# Mutating a minibinder against CymR

The target was CymR, a bacterial helix-turn-helix transcriptional regulator.

Target sequence: MRLSRKSDYALRALVTLAEQPGRTISIRELAEVNDVPRRFLEHIMLEMKSKGIVRSIPGRIGGFELAMPPEQVTMGRIVRLFDEMLAPIPCVSGTHYEPCTQENRCRFRRVLLDIRNYTARRMEEASLATLIAMQPVAKKEVFGEYLEGAGI

The site comprised helices and neighbouring loops, which an 83-residue minibinder faced with its second and fourth helices.

Starting binder: GDDEDVRRLRRRLTRDERAMFAIYALIAEEDLGMSPRELARLVLRYGLTIDQLHRVFMELDRRVGDDYTEADLEAAMAAVAAQ

A model of the two together, with the target as the first chain:
């Protein structure tokens, strides 16, 4: 399971907008602070605009701003927008389902389904409003050997 | 041919990498009139990964800006490939 780059870059830009409510931010600034190629981010922003998530302000001093309350834009919405599979295997994916010949007898599919459900729930609960209130993850939390399953 | 170059590149890319390449192909077409097969040929010629293609476009933003040329693109590709 891996977040796509499109979702990653989209979320970076959306968090930047949510952190500065009421401000219109240029594509150049959004790309620079988020370390994304400007033209690539333009395409991502236009896709989100087409879905009503952001709006653009035209002109030399224009840019982008949120078109929805931050509480209504979730990580789950963004992941679904870019049509990515976050299920660990296709046979438990609701969006990228592929049948498996073993579905009638596979016992570990239950574990993978539980993982998919947890992921989906956490993504839907994570609105931009929630995200901007979170603390950045410390290096020791990622490389700390004392978290169960930390080597995944 | 040129269609074979795109197919060869796509076979080695993950789903996410194919989606990223599709956006870069749109950008190159919009900015330079370069076809997806022409971009794929350059990527293969310089031996670039999709991560390196990301750095190519970062380099273009930094050094040239909005009005880059095909020569600028190839120079950036060569520079990134040499790193």
């Amino acid at each position: 399971m891996r977040l796509s780059r499109k979702s990653d870059y989209a979320l970076r830009a959306l968090v930047t907008l949510a952190e500065q409510p009421g401000r219109t931010i240029s594509i150049r600034e959004l790309a620079e602070v988020n370390d994304v190629p400007r033209r690539f981010l333009e395409h991502i922003m236009l896709e989100m605009k087409s879905k009503g998530i952001v709006r653009s302000i035209p002109g030399r001093i224009g840019g982008f701003e949120l078109a929805m309350p931050p509480e209504q834009v979730t990580m789950g919405r963004i992941v679904r927008l870019f049509d990515e599979m976050l299920a660990p295997i296709p046979c438990v994916s609701g969006t990228h389902y592929e049948p498996c010949t073993q579905e009638n007898r596979c016992r570990f599919r239950r574990v993978l389904l539980d993982i998919r459900n947890y992921t989906a729930r956490r993504m839907e609960e994570a609105s931009l409003a929630t995200l901007i209130a979170m603390q950045p993850v410390a290096k020791k939390e990622v490389f700390g050997e004392y978290l169960e399953g930390a080597g995944i | 041919g040129d269609d074979e170059d795109v197919r060869r590149l796509r076979r080695r890319l993950t789903r996410d990498e194919r989606a990223m390449f599709a956006i870069y192909a749109l950008i190159a077409e919009e900015d330079l009139g370069m076809s997806p097969r022409e971009l794929a040929r350059l990527v293969l010629r310089y031996g670039l990964t999709i991560d390196q293609l990301h750095r190519v476009f970062m380099e273009l933003d930094r050094r040239v800006g909005d009005d880059y040329t095909e020569a600028d693109l190839e120079a950036a590709m060569a520079a990134v490939a040499a790193q």

All structures and effects on binding described here came from computation, and none was measured experimentally.

## Step 1: E30I+D31F

In helix 2, Glu30 and Asp31 both formed salt bridges with target Arg39, and Glu30 also hydrogen-bonded to target His43. According to the model, replacing both greatly diminished binding. No reliable pose emerged; hydrophobic replacements presumably left the arginine without its charge partners.

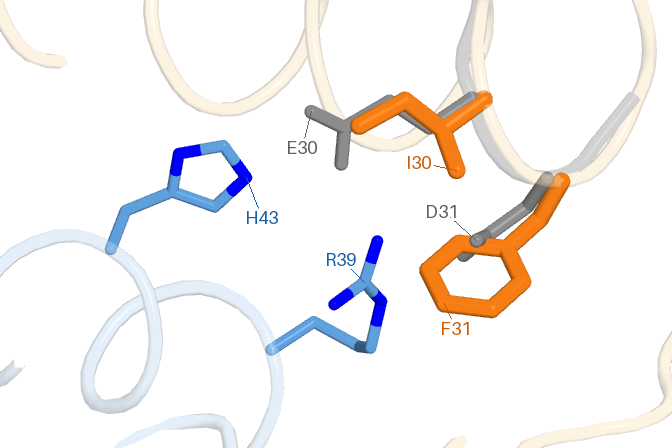
E30I+D31F overlaid on the earlier pose, with old side chains gray, new ones orange, and target Arg39 and His43 blue. Each close-up shows one of several predicted models, with close polar atoms joined by dashes; the text goes by what most predictions agree on, which may be fewer bonds.

## Step 2: E30D

This mutation shortened the acid that contacted target Arg39 and His43. The modelled variant seemed a weaker binder than the start. Its placement was uncertain, but since the charge was preserved, reach probably mattered.

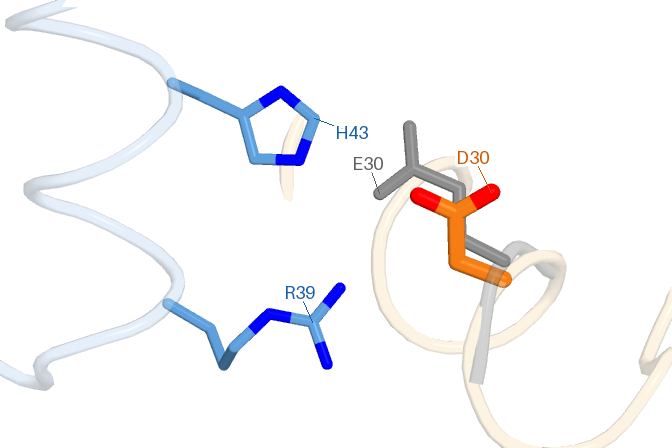
E30D beside target Arg39 and His43.

## Step 3: A19S+H54F

Ala19 in helix 2 grazed target Lys6, while His54 in helix 4 hydrogen-bonded to target Tyr9 and lay against it and Pro37. The pair was predicted to bind more avidly and became the working design.

Ser19 hydrogen-bonded to target Lys6, Phe54 contacted target Tyr9, Val36 and Pro37, and binder Asp16 gained a salt bridge to target Arg5. Either the added polar contacts or the hydrophobic packing could have helped.

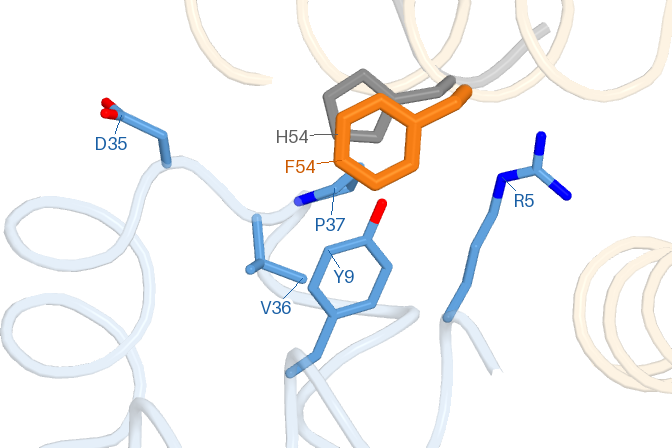
H54F among target Arg5, Tyr9, Asp35, Val36 and Pro37.

## Step 4: I27L

Ile27 in helix 2 rested against target Arg39, Phe40 and His43. With leucine, computed affinity stood far below that of the working design. The complex could not be modelled confidently; the fit may have depended on isoleucine's branching near the backbone.

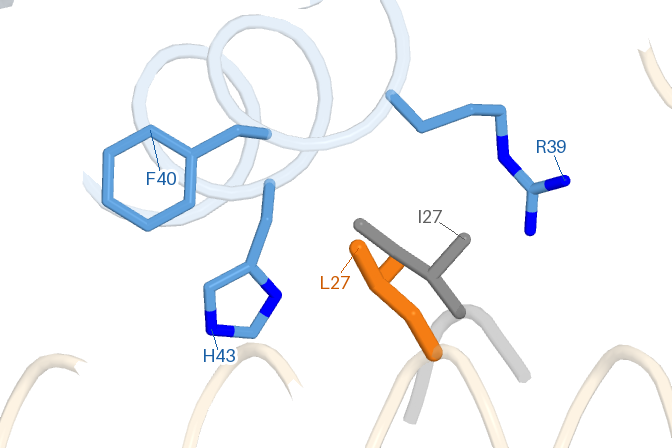
I27L beside target Arg39, Phe40 and His43.

## Step 5: I23R

One turn earlier, Ile23 touched target Lys6, Phe40 and His43. Arginine there was expected to lower affinity sharply. No dependable pose resulted, plausibly because a long cation was crowded and repelled near the target's lysine.

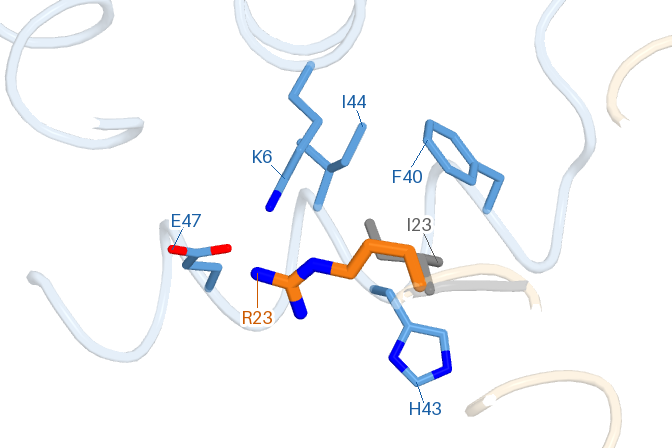
I23R overlaid on the earlier pose near target Lys6, Phe40, His43, Ile44 and Glu47.

## Step 6: M58F+D66W

Met58 in helix 4 lay along target Asp35, Val36 and Pro37, and the binder's loop residue Asp66 paired with target Arg38. The double mutant was predicted to be much looser than the working design. Its pose was unresolved, and either added bulk or the removed charge could have been responsible.

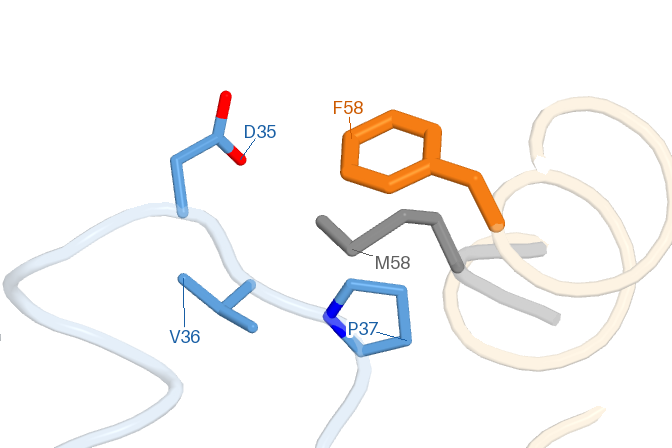
M58F beside target Asp35, Val36 and Pro37.

## Step 7: D51Q

Asp51 in helix 4 formed a salt bridge with target Arg5. The model indicated that the neutral amide diminished binding. Gln51 still touched and hydrogen-bonded to that arginine, but the bridges from binder positions 51 and 16 were both gone, suggesting that charge pairing mattered.

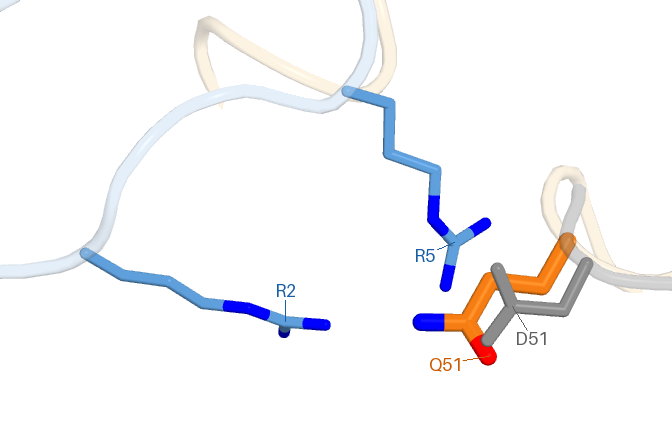
D51Q near target Arg2 and Arg5.

## Step 8: M20E+L26N

In helix 2, Met20 leaned on target Arg5 and Phe40, and Leu26 on target His43. Modelled in complex, the variant appeared weaker.

Both replacements kept those contacts, and Glu20 added a salt bridge to target Arg5. However, binder Asp16 lost its bridge and hydrogen bond to that arginine, and Phe54 traded target Val36 for Arg5. The acids may have competed, or the polar replacements may have suited the aromatic surface poorly.

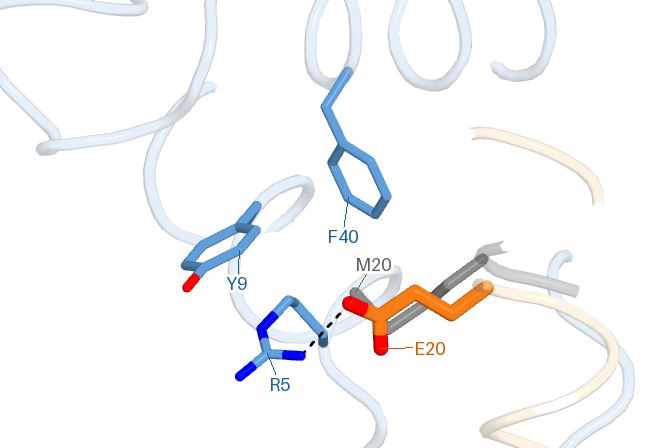
M20E among target Arg5, Tyr9 and Phe40.

## Step 9: D51M+F54W

Asp51 paired with target Arg5, while Phe54 covered target Tyr9, Val36 and Pro37. With both mutated, the binder was predicted to bind less avidly. Met51 touched the arginine without a charge to offer, Trp54 retained only target Pro37, and binder Ile27 lost target Phe40. Any of these changes might have contributed.

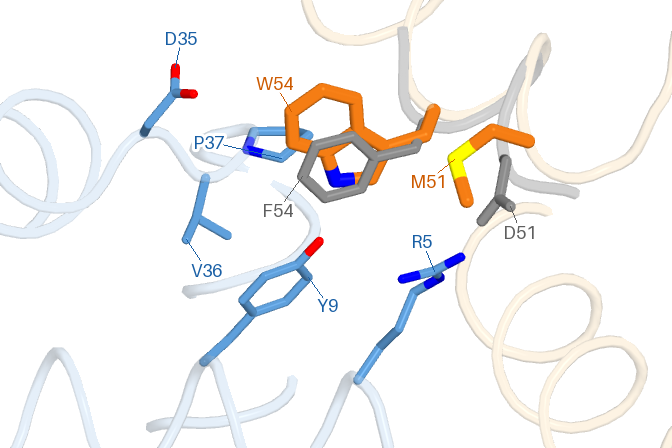
D51M+F54W near target Arg5, Tyr9, Asp35, Val36 and Pro37.

## Step 10: Y24F

Tyr24 in helix 2 sat against target Phe40. Without its hydroxyl, computed affinity stood above that of the working design, and the mutation was kept. Phe24 held the same contact, and binder Asp61 gained a salt bridge to target Arg38. A less polar ring was perhaps easier to bury.

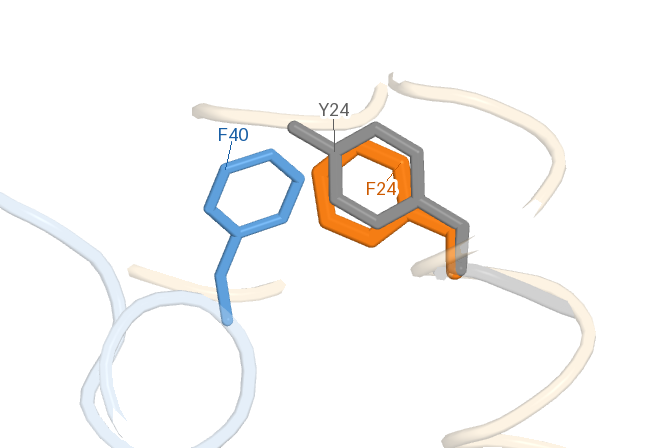
Y24F beside target Phe40.

## Step 11: I23T

This mutation made the residue touching target Lys6, Phe40 and His43 smaller and more polar. Predicted affinity rose, and Thr23 joined the working design.

It stayed against both target rings and hydrogen-bonded to the lysine, which also gained a backbone hydrogen bond from binder Ser19. Threonine's methyl and hydroxyl apparently suited this partly aromatic, partly charged spot.

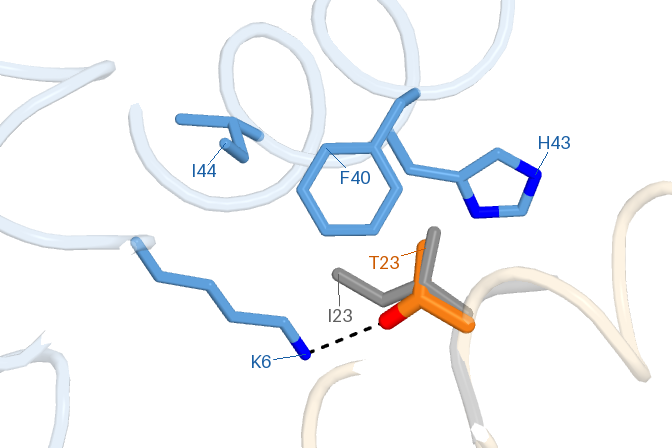
I23T among target Lys6, Phe40, His43 and Ile44.

## Step 12: M58V

Met58 spanned target Asp35, Val36 and Pro37. The valine variant was computed to be far looser than the working design. Val58 reached only the proline, probably being too short to cover the loop.

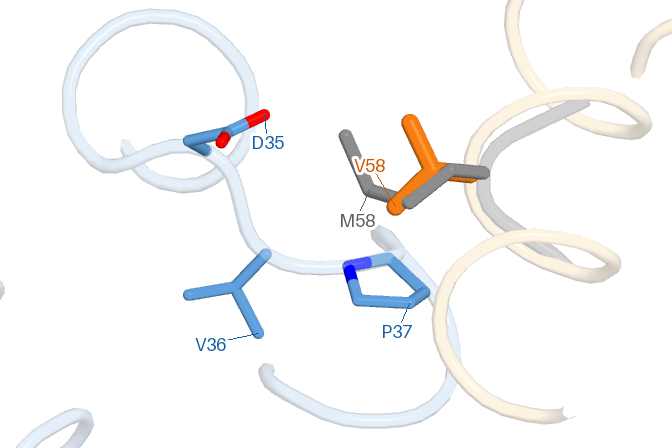
M58V beside target Asp35, Val36 and Pro37.

## Step 13: F54V

This mutation removed the ring that met target Tyr9, Val36 and Pro37. The model suggested essentially unchanged binding, and Phe54 stayed. Val54 touched only the proline, while binder Glu17 gained a salt bridge to target Arg5, possibly offsetting the lost packing.

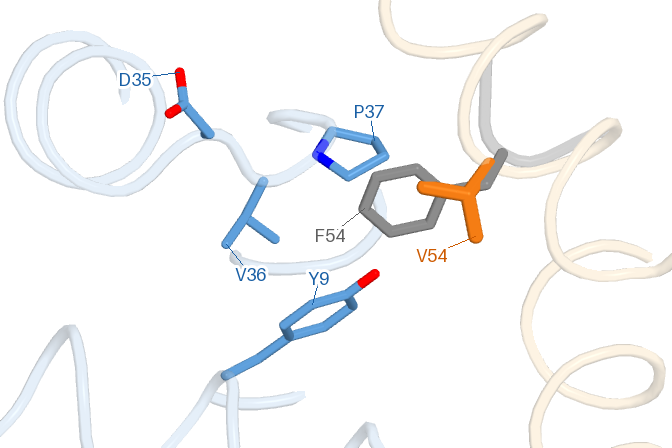
F54V near target Tyr9, Asp35, Val36 and Pro37.

## Step 14: I50Y

Ile50 in helix 4 only brushed target Arg5. The modelled tyrosine variant seemed a much weaker binder. Tyr50 made no consistent target contact, and binder Ser19 lost its backbone hydrogen bond to target Lys6. These contacts hardly explained so large a drop.

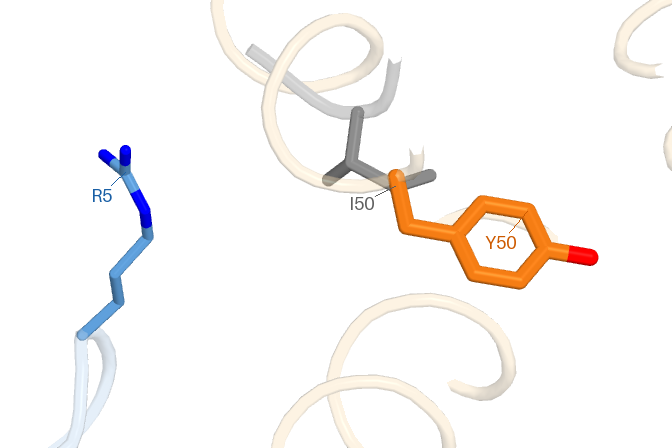
I50Y near target Arg5.

## Step 15: D16E

Asp16 in helix 2 nestled against target Ser4 and Arg5, engaging the arginine through a salt bridge and a hydrogen bond to its backbone. With glutamate, the binder was predicted to bind far less avidly. Glu16 kept the serine contact and hydrogen bond but lost the bridge and packing with the arginine. The extra methylene likely misplaced the carboxylate.

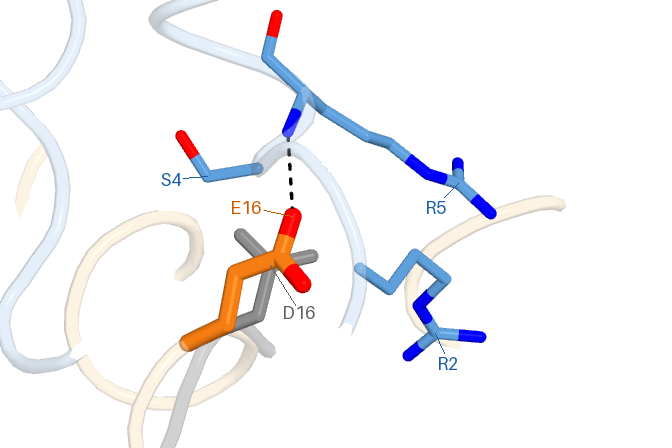
D16E beside target Arg2, Ser4 and Arg5.

## Step 16: I50S

A small polar residue replaced Ile50, at the fringe of target Arg5. Computed affinity stood below that of the working design. Ser50 remained marginal, while binder Asp16 lost its bridge to target Arg5 and Ser19 its backbone bond to target Lys6. Together with I50Y, this suggested that isoleucine supported the interface indirectly.

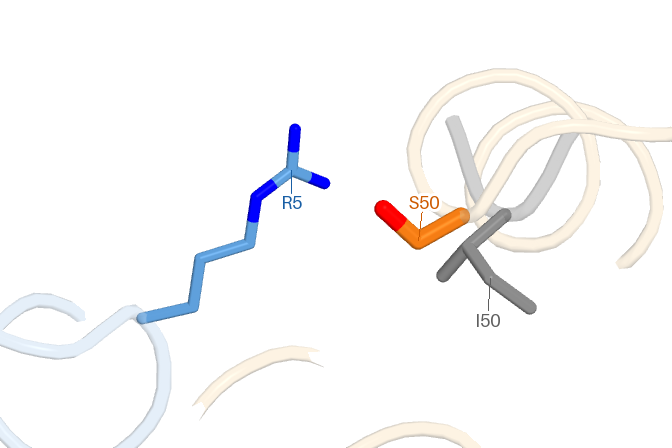
I50S near target Arg5.

## Step 17: R15P+M58S

Arg15 in helix 2 formed a salt bridge with target Asp83 and hydrogen bonds to its backbone and to target His96. Met58 covered target Asp35 through Pro37. With both replaced, expected affinity fell steeply. Pro15 had no lasting target contact, and Ser58 merely skimmed target Pro37. Either loss, or helix strain from proline, could have contributed.

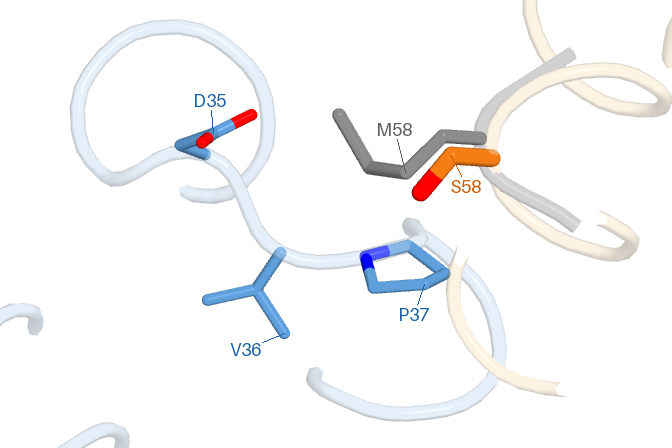
M58S beside target Asp35, Val36 and Pro37.

## Step 18: F24L

Phe24 rested on target Phe40. The leucine variant was predicted to be much looser than the working design.

Leu24 kept that contact, while binder Phe54 traded target Val36 for Phe40 and binder Arg62 paired with target Asp35. Binder Asp16 and Phe57 lost packing against target Arg5 and Pro37, respectively. A ring at position 24 may have helped seat both helices.

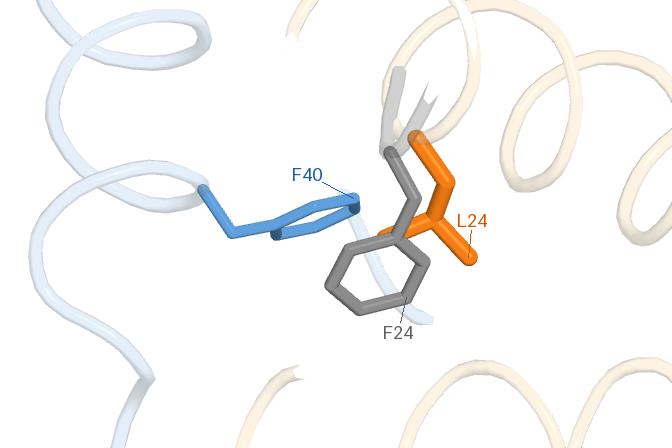
F24L beside target Phe40.

## The final design

The best design carried A19S+I23T+Y24F+H54F. It had a confidently modelled interface and was predicted to bind far better than the start.

Final binder: GDDEDVRRLRRRLTRDERSMFATFALIAEEDLGMSPRELARLVLRYGLTIDQLFRVFMELDRRVGDDYTEADLEAAMAAVAAQ

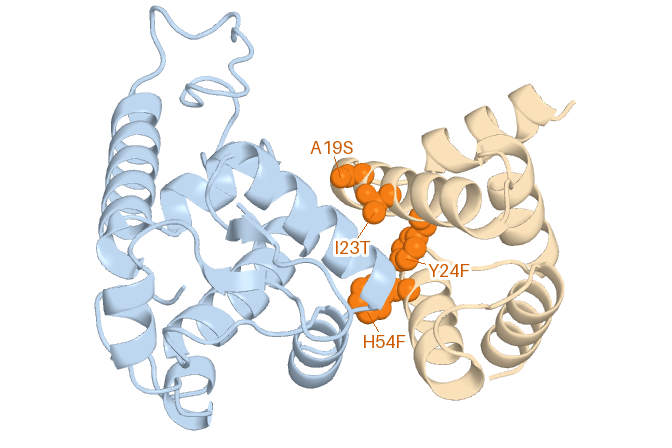
The final complex, with the target pale blue, the binder pale orange and the mutated side chains as orange spheres.

## What the predictions favored

The predictions favored a nonpolar centre bordered by acids facing the target's arginines. Binder Asp16 and Asp51 met target Arg5, while Glu30 and Asp31 met target Arg39. Length mattered alongside charge, with aspartate preferred at 16 and glutamate at 30. Binder Asp66 paired with target Arg28 and Arg38, and Arg15 with target Asp83, although positions 15, 31 and 66 were never changed alone.

Around target Phe40, the preferred binder had Met20, phenylalanine at 24 and isoleucine at 27, with Leu26 on target His43. Small hydroxyl residues faced target Lys6, with Thr23 better supported than Ser19, which arrived in a pair. The target's Asp35–Pro37 loop favored long, flexible Met58, whereas binder position 54 accepted phenylalanine or valine.

The predictions argued against neutralizing or resizing the tested acids, placing arginine at 23, substituting leucine at 24 or 27, shortening Met58, or replacing Ile50 simply because it made little target contact.